The target, a cyclophilin-like domain-containing protein from Pseudoalteromonas (possibly one domain of it): MHISLTIGETALTGTLLDTPAARDFYAQLPLQVSLSDFAQAEKIADLPKELSLSEAAAGCAGEPGDIAYYAPWGNLAIFYRHTAYAIGLVKLGALTGDLSALLAADGDTMCIRAQ

The starting design, a minibinder of 94 residues: GNKTIVAKGGSEDDIREAIEEQIEAEAKKQLIKAGFDIEIQVNARKDKNGKTLISAAVIPNYEKDRDRIREIVKDVVEDFGFEFDAFYAVQAPQ

A model of the two together, with the target as the first chain:
């Protein structure tokens, strides 16, 4: 599953896994979300609906480029640095291309669309 | 509560890390004391009003003891003076 992400004039693309959580996320698109920076490692945004954790691993580490869901708070996370293993972090997919565009983006509003 | 957070620096990240690490350590200690072999992770964030909210995630999910484990963690969080917001328990991989 392919998605587009836009922040102001910056355009990014991503590829989602074929998992229950990723399919639920894809089914919510299009979304407009407010980004904030967390822990100098990730961009986060609240999601309007919980994702199914059916078949999900107990957790994962964050890797640069990862698109993930943090189940305890129900937020989307896009990683730009490595983070330690987190219980309840569920990988949805990854950004494709240059991660530096995410960090250079001007604005806090991200539009996410199915492609 | 009777406990205070000691941070290594004054940045928001320094304070958040100190909150997470110290609550996590005390909660782990109390869970061991109660007889549970469990991994816990604590996460702190601020709500829109600047209030610090604490969540905890645990593995494994001891289904029979879930409420007791949650209350132990809640008591630790409140002893540090914070609001306990969310509790997430996960089954261990088979």
């Amino acid at each position: 599953m392919h998605i587009s992400l836009t922040i102001g004039e910056t355009a990014l693309t991503g590829t989602l896994l074929d998992t229950p959580a990723a399919r639920d996320f894809y089914a919510q698109l299009p979304l407009q979300v407010s980004l904030s920076d967390f822990a100098q490692a990730e961009k986060i945004a609240d999601l309007p609906k919980e994702l199914s954790l059916s078949e999900a691993a107990a957790g994962c580490a964050g890797e640069p480029g990862d698109i993930a869901y943090y189940a305890p708070w129900g937020n989307l996370a896009i990683f730009y640095r490595h983070t330690a293993y987190a219980i309840g972090l569920v990988k949805l997919g990854a950004l494709t291309g240059d991660l530096s565009a995410l960090l250079a983006a001007d604005g806090d509003t991200m539009c996410i669309r199915a492609q | 509560g009777n406990k205070t957070i000691v941070a290594k620096g004054g940045s928001e990240d320094d304070i958040r890390e100190a909150i997470e690490e110290q609550i996590e350590a005390e909660a782990k200690k109390q869970l061991i004391k109660a007889g549970f072999d469990i991994e816990i992770q604590v996460n702190a964030r601020k709500d829109k009003n600047g209030k610090t909210l604490i969540s905890a995630a645990v593995i494994p999910n001891y289904e029979k003891d879930r409420d007791r484990i949650r209350e132990i963690v809640k008591d630790v969080v409140e002893d540090f003076g914070f609001e306990f917001d969310a509790f997430y328990a996960v089954q261990a991989p088979q």

The site included the target's aromatic Phe38 and Trp73 and a largely nonpolar patch of loop residues, among them Ala58, Ala71, Pro72 and Ile87. The binder covered Trp73 and this patch with its strands and adjoining loops, while its first helix lay beside target Phe38, Ala39 and Gln40. All structures here were modeled, and all outcomes were predicted from them rather than measured.

The first mutant, D13N+E39P, changed the binder's helical Asp13, which hydrogen-bonded to target Gln40, and its loop residue Glu39, which grazed target Ile87. The pair scored above the start and became the working design, the base for further mutations. Asn13 rested against target Ala39 instead, and Pro39 still only grazed Ile87. Removing negative charge or stiffening the loop may have helped, but neither mutation was tested alone.

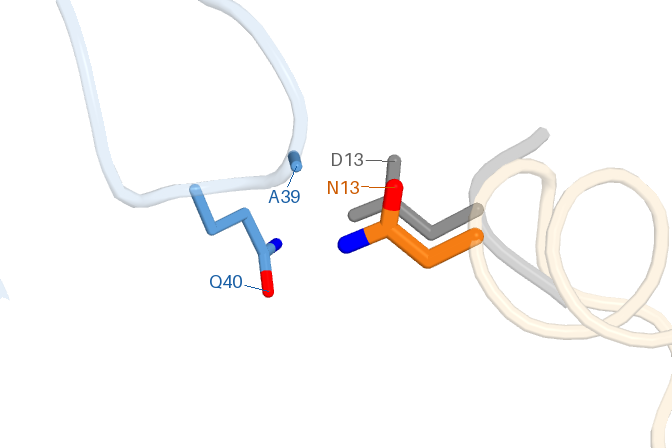
D13N beside target Ala39 and Gln40, with the old side chain gray, the new one orange and target residues blue. These views use one predicted model apiece and draw its polar contacts as dashes; the description keeps to bonds found in a majority of the models.

A57Y+V90S replaced Ala57, which sat against target Ile87 from the binder's second strand, and Val90, a loop residue touching target Ala58. This mutant ranked far lower and could not be placed reliably on the target. The tyrosine may have been too bulky, or the serine too polar for a hydrophobic contact.

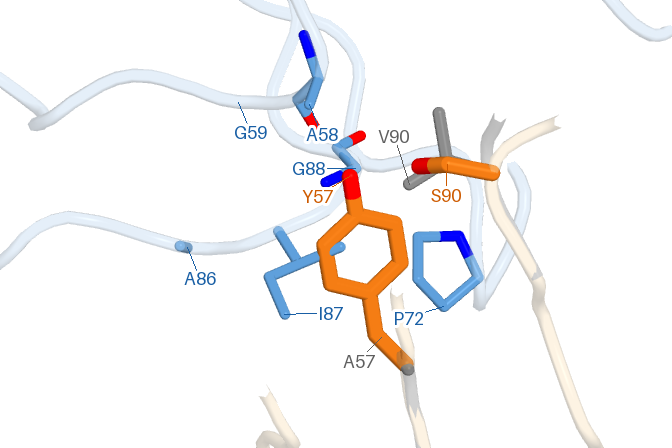
A57Y+V90S laid onto the earlier pose, near target Ala58, Pro72 and Ile87.

On the binder's first strand, Q41W replaced a glutamine that hydrogen-bonded to the backbone of target Tyr85 and Ile87 and lay against Ala86 and Ile87. It was predicted to weaken binding greatly. No dependable complex emerged, plausibly because a large, rigid indole cannot reproduce the way a slim amide pairs with backbone.

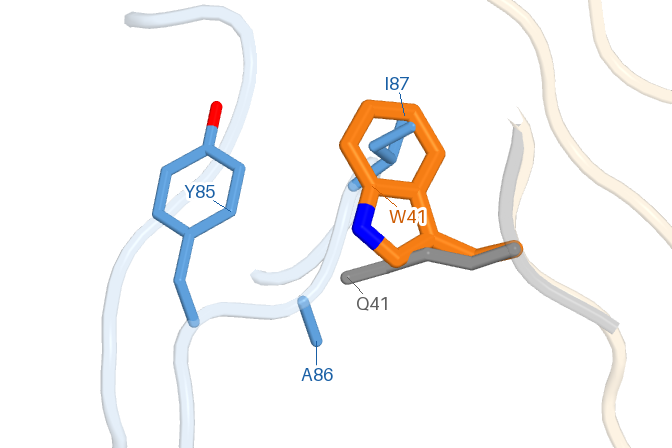
Q41W superimposed on the earlier pose, with target Tyr85, Ala86 and Ile87.

Ser55, on the binder's second strand, was hydrogen-bonded to target Trp73. The mutant S55W scored far below the working design, and its position on the target was uncertain. There was probably no room for a second tryptophan so close to Trp73.

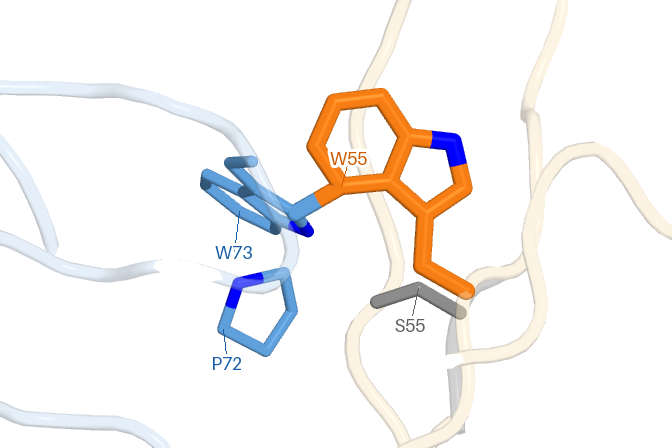
S55W next to target Pro72 and Trp73.

I40V shortened a first-strand isoleucine that only brushed target Ile87. The mutant ranked far higher and became the working design. Val40 made the same marginal contact, so contacts did not explain the gain. The smaller side chain, still branched and well suited to a strand, may have let the binder settle better.

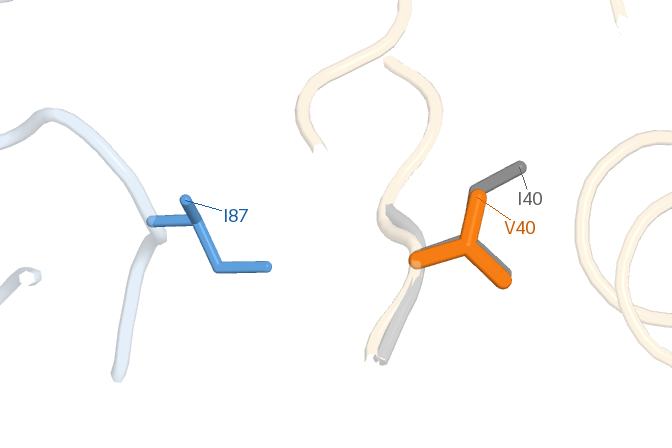
I40V near target Ile87.

Binder Ile59 nestled against target Ala58 and Ile87 from a loop, and I59F made it aromatic. The mutation was predicted to be very harmful. Phe59 reached the same partners, leaving the loss unexplained, though a broad ring may fit this spot less well than a branched aliphatic chain.

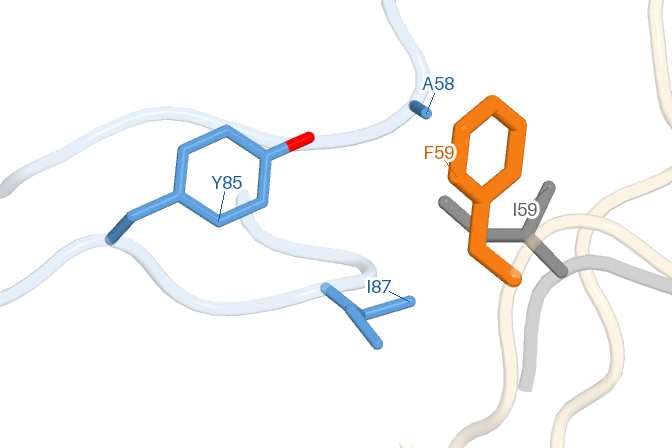
I59F among target Ala58, Tyr85 and Ile87.

Q41R returned to the binder glutamine that bonded to the backbone of target Tyr85 and Ile87. It scored far below the working design and gave no trustworthy pose. Like tryptophan, arginine is larger than glutamine and has a side chain that donates hydrogen bonds without accepting them, which could account for both results.

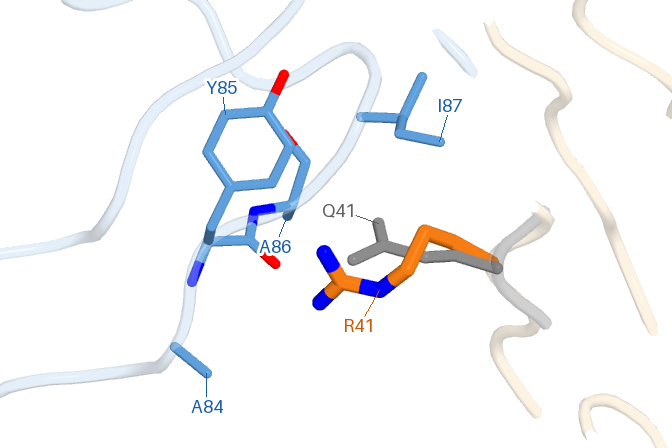
Q41R laid onto the earlier pose, alongside target Tyr85, Ala86 and Ile87.

L53V trimmed the binder's Leu53, a second-strand residue leaning on target Trp73. The mutation was predicted to be harmless, but it brought no gain and was not kept. Val53 had no consistent contact with the target, suggesting that the leucine's contact contributed little.

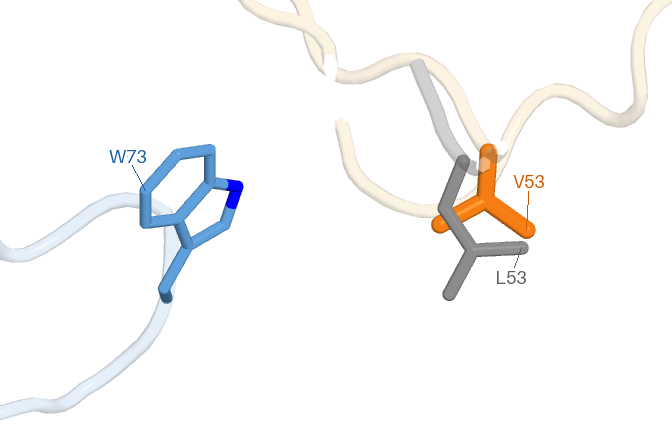
Binder mutation L53V beside target Trp73.

Arg45, on the binder's first strand, lay against the rings of target Phe38 and Trp73. With R45N, the design ranked far lower. Asn45 still touched both, so the explanation may lie in the kind of contact: a short, neutral amide lacks the long chain and positive charge that suit aromatic faces.

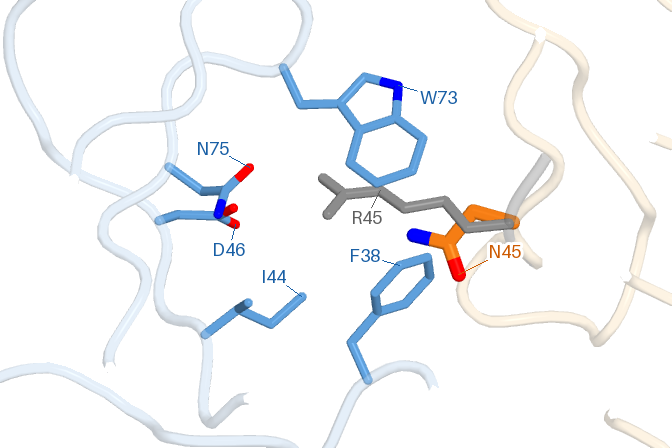
R45N with target Phe38, Asp46, Trp73 and Asn75.

Y88I altered the binder's third strand, where Tyr88 spanned target Leu53, Ala71, Pro72, Ile87 and Gly88. It was predicted to weaken binding sharply. Ile88 retained only Ala71 and Pro72, so hydrophobicity apparently could not substitute for the ring's reach.

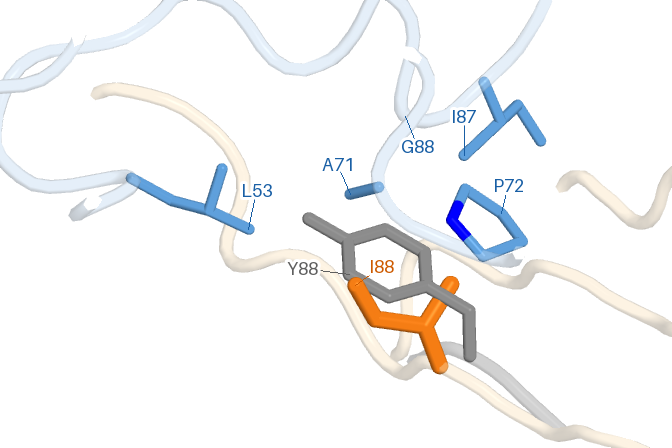
Y88I facing target Leu53, Ala71, Pro72, Ile87 and Gly88.

A57L enlarged the binder alanine that met target Ile87, this time leaving Val90 alone. The mutant scored far below the working design, with no reliable binding orientation. Together with the earlier tyrosine mutant, this suggested that position 57 had room only for a small side chain.

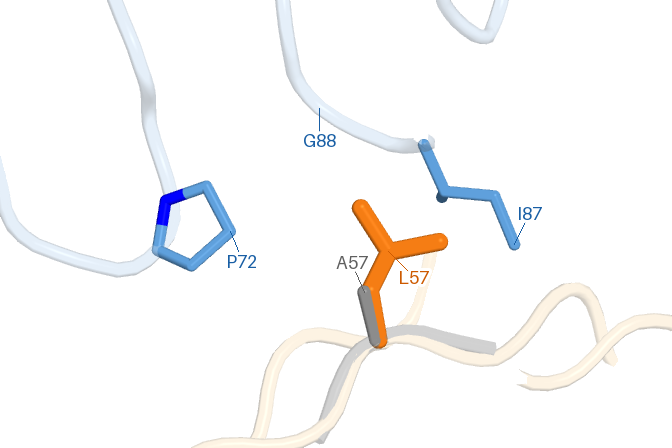
A57L superimposed on the earlier pose, near target Pro72, Ile87 and Gly88.

V40F put a ring in place of the binder valine that skimmed target Ile87. It was predicted to be strongly harmful. Phe40 hardly touched Ile87 either, while binder Ile59 lost its contact with target Ala58. Bulk here may have displaced nearby structure, consistent with valine ranking above both larger residues.

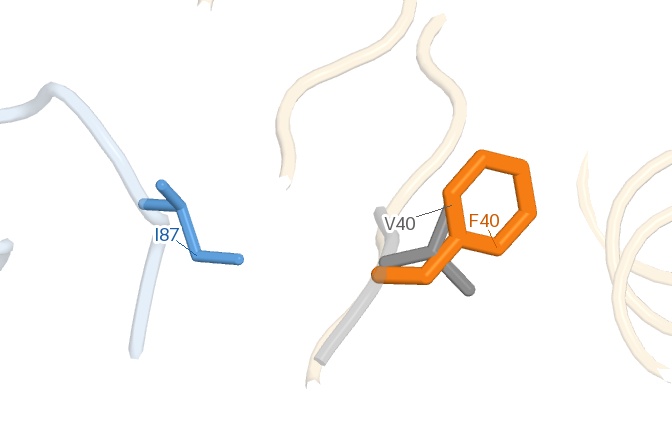
V40F near target Ile87.

Asp85, in a binder loop, rested against target Trp73 and was changed by D85A. This mutant ranked higher and was carried forward as the working design. Ala85 kept the contact, and its methyl group probably suited the indole better than a carboxylate, which is costly to shield from water.

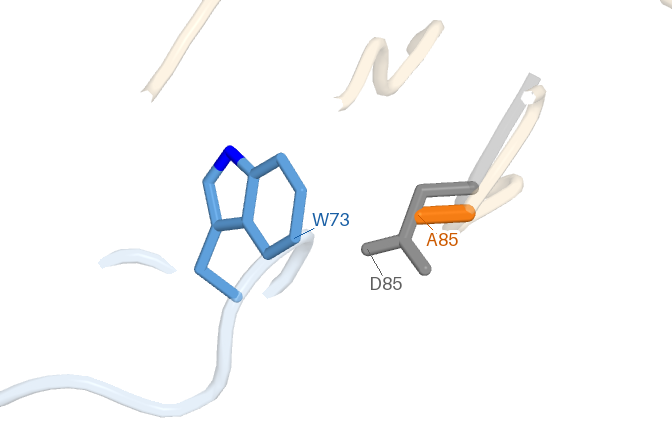
D85A beside target Trp73.

Y88E placed an acid where the binder's tyrosine covered target Leu53, Ala71, Pro72, Ile87 and Gly88. It scored below the new working design. Glu88 touched just Ala71 and Pro72, although binder Val90 gained a contact with target Ile87. As with isoleucine, reduced coverage of the nonpolar patch was the likely cost.

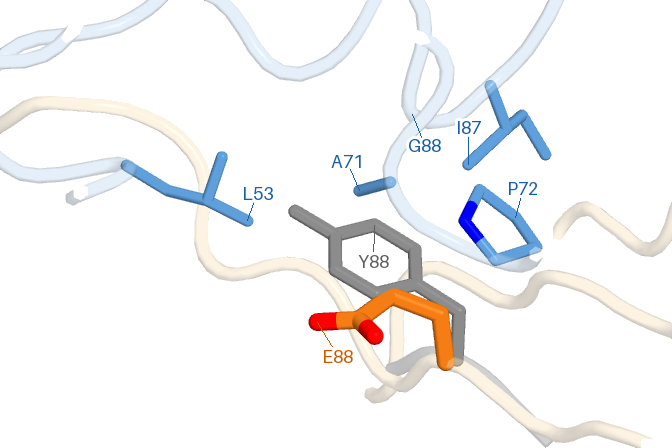
Y88E facing target Leu53, Ala71, Pro72, Ile87 and Gly88.

Asn43, on the binder's first strand, touched target Tyr70 and hydrogen-bonded to Trp73. N43E left the ranking about level, and asparagine stayed. Glu43 preserved both interactions and also reached target Phe38. Either side chain can accept a hydrogen bond from an indole, which may explain the tolerance.

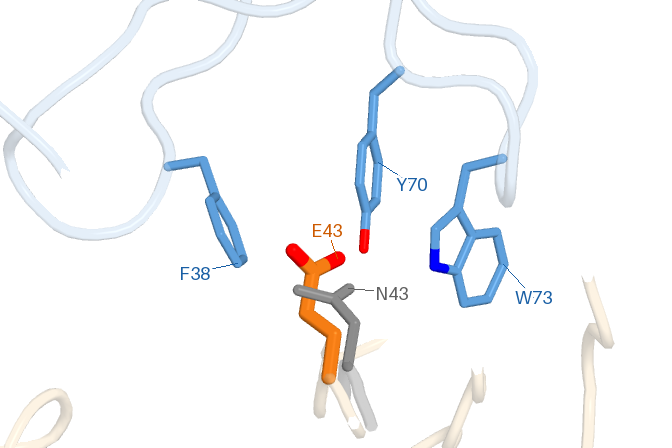
N43E among target Phe38, Tyr70 and Trp73.

R45K exchanged the binder arginine that lay against target Phe38 and Trp73 and by now also hydrogen-bonded to Asn75. It scored about the same as the working design and was not adopted. Lys45 touched only Trp73, while binder Leu53 lost its packing against that ring and Ser55 its hydrogen bond to it. Set beside R45N, this suggested that a long, positive side chain mattered more than those particular contacts.

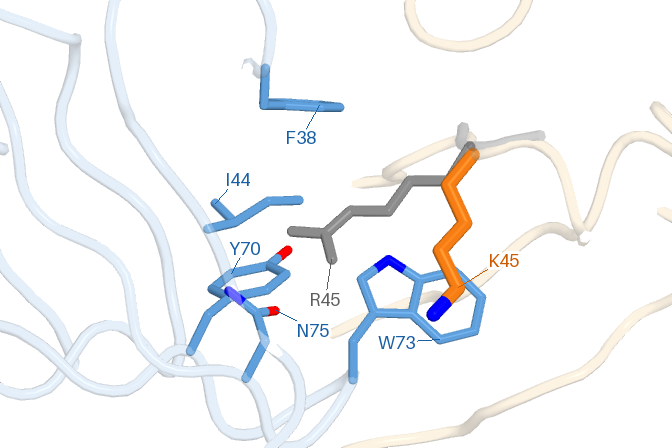
R45K with target Phe38, Tyr70, Trp73 and Asn75.

The best design overall carried D13N+E39P+I40V+D85A. It ranked far higher than the start, and its interface was modeled with confidence.

Its sequence: GNKTIVAKGGSENDIREAIEEQIEAEAKKQLIKAGFDIPVQVNARKDKNGKTLISAAVIPNYEKDRDRIREIVKDVVEDFGFEFAAFYAVQAPQ

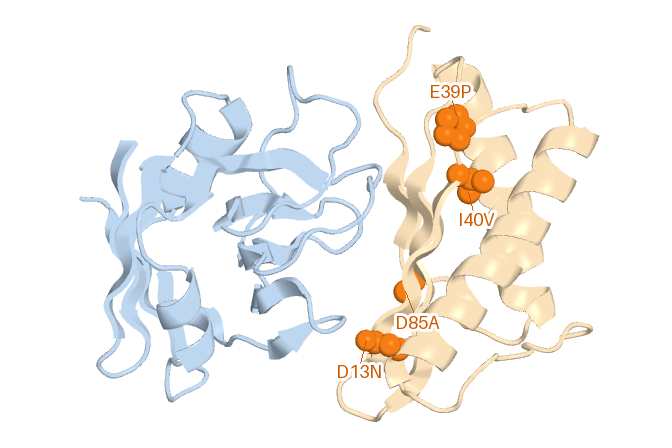
The final complex, with the target pale blue, the binder pale orange and side chains that differ from the start as orange spheres.

The predictions favored a binder fitted closely around target Ile87: glutamine at binder position 41 to pair with the target backbone, a small alanine at 57, an aliphatic isoleucine at 59 and a tyrosine at 88 to span the nonpolar patch. Compact valine did best at 40, despite scarcely meeting the target.

Around target Trp73, they favored a long, positive side chain at binder position 45 and alanine over aspartate at 85. Position 43 accepted asparagine or glutamate, and 53 leucine or valine, while Asn13 and Pro39 were supported only as a pair. The changes to avoid, as modeled, were added bulk at 40, 55, 57 or 59, larger replacements for the amide at 41, a short neutral residue at 45 and loss of the ring at 88.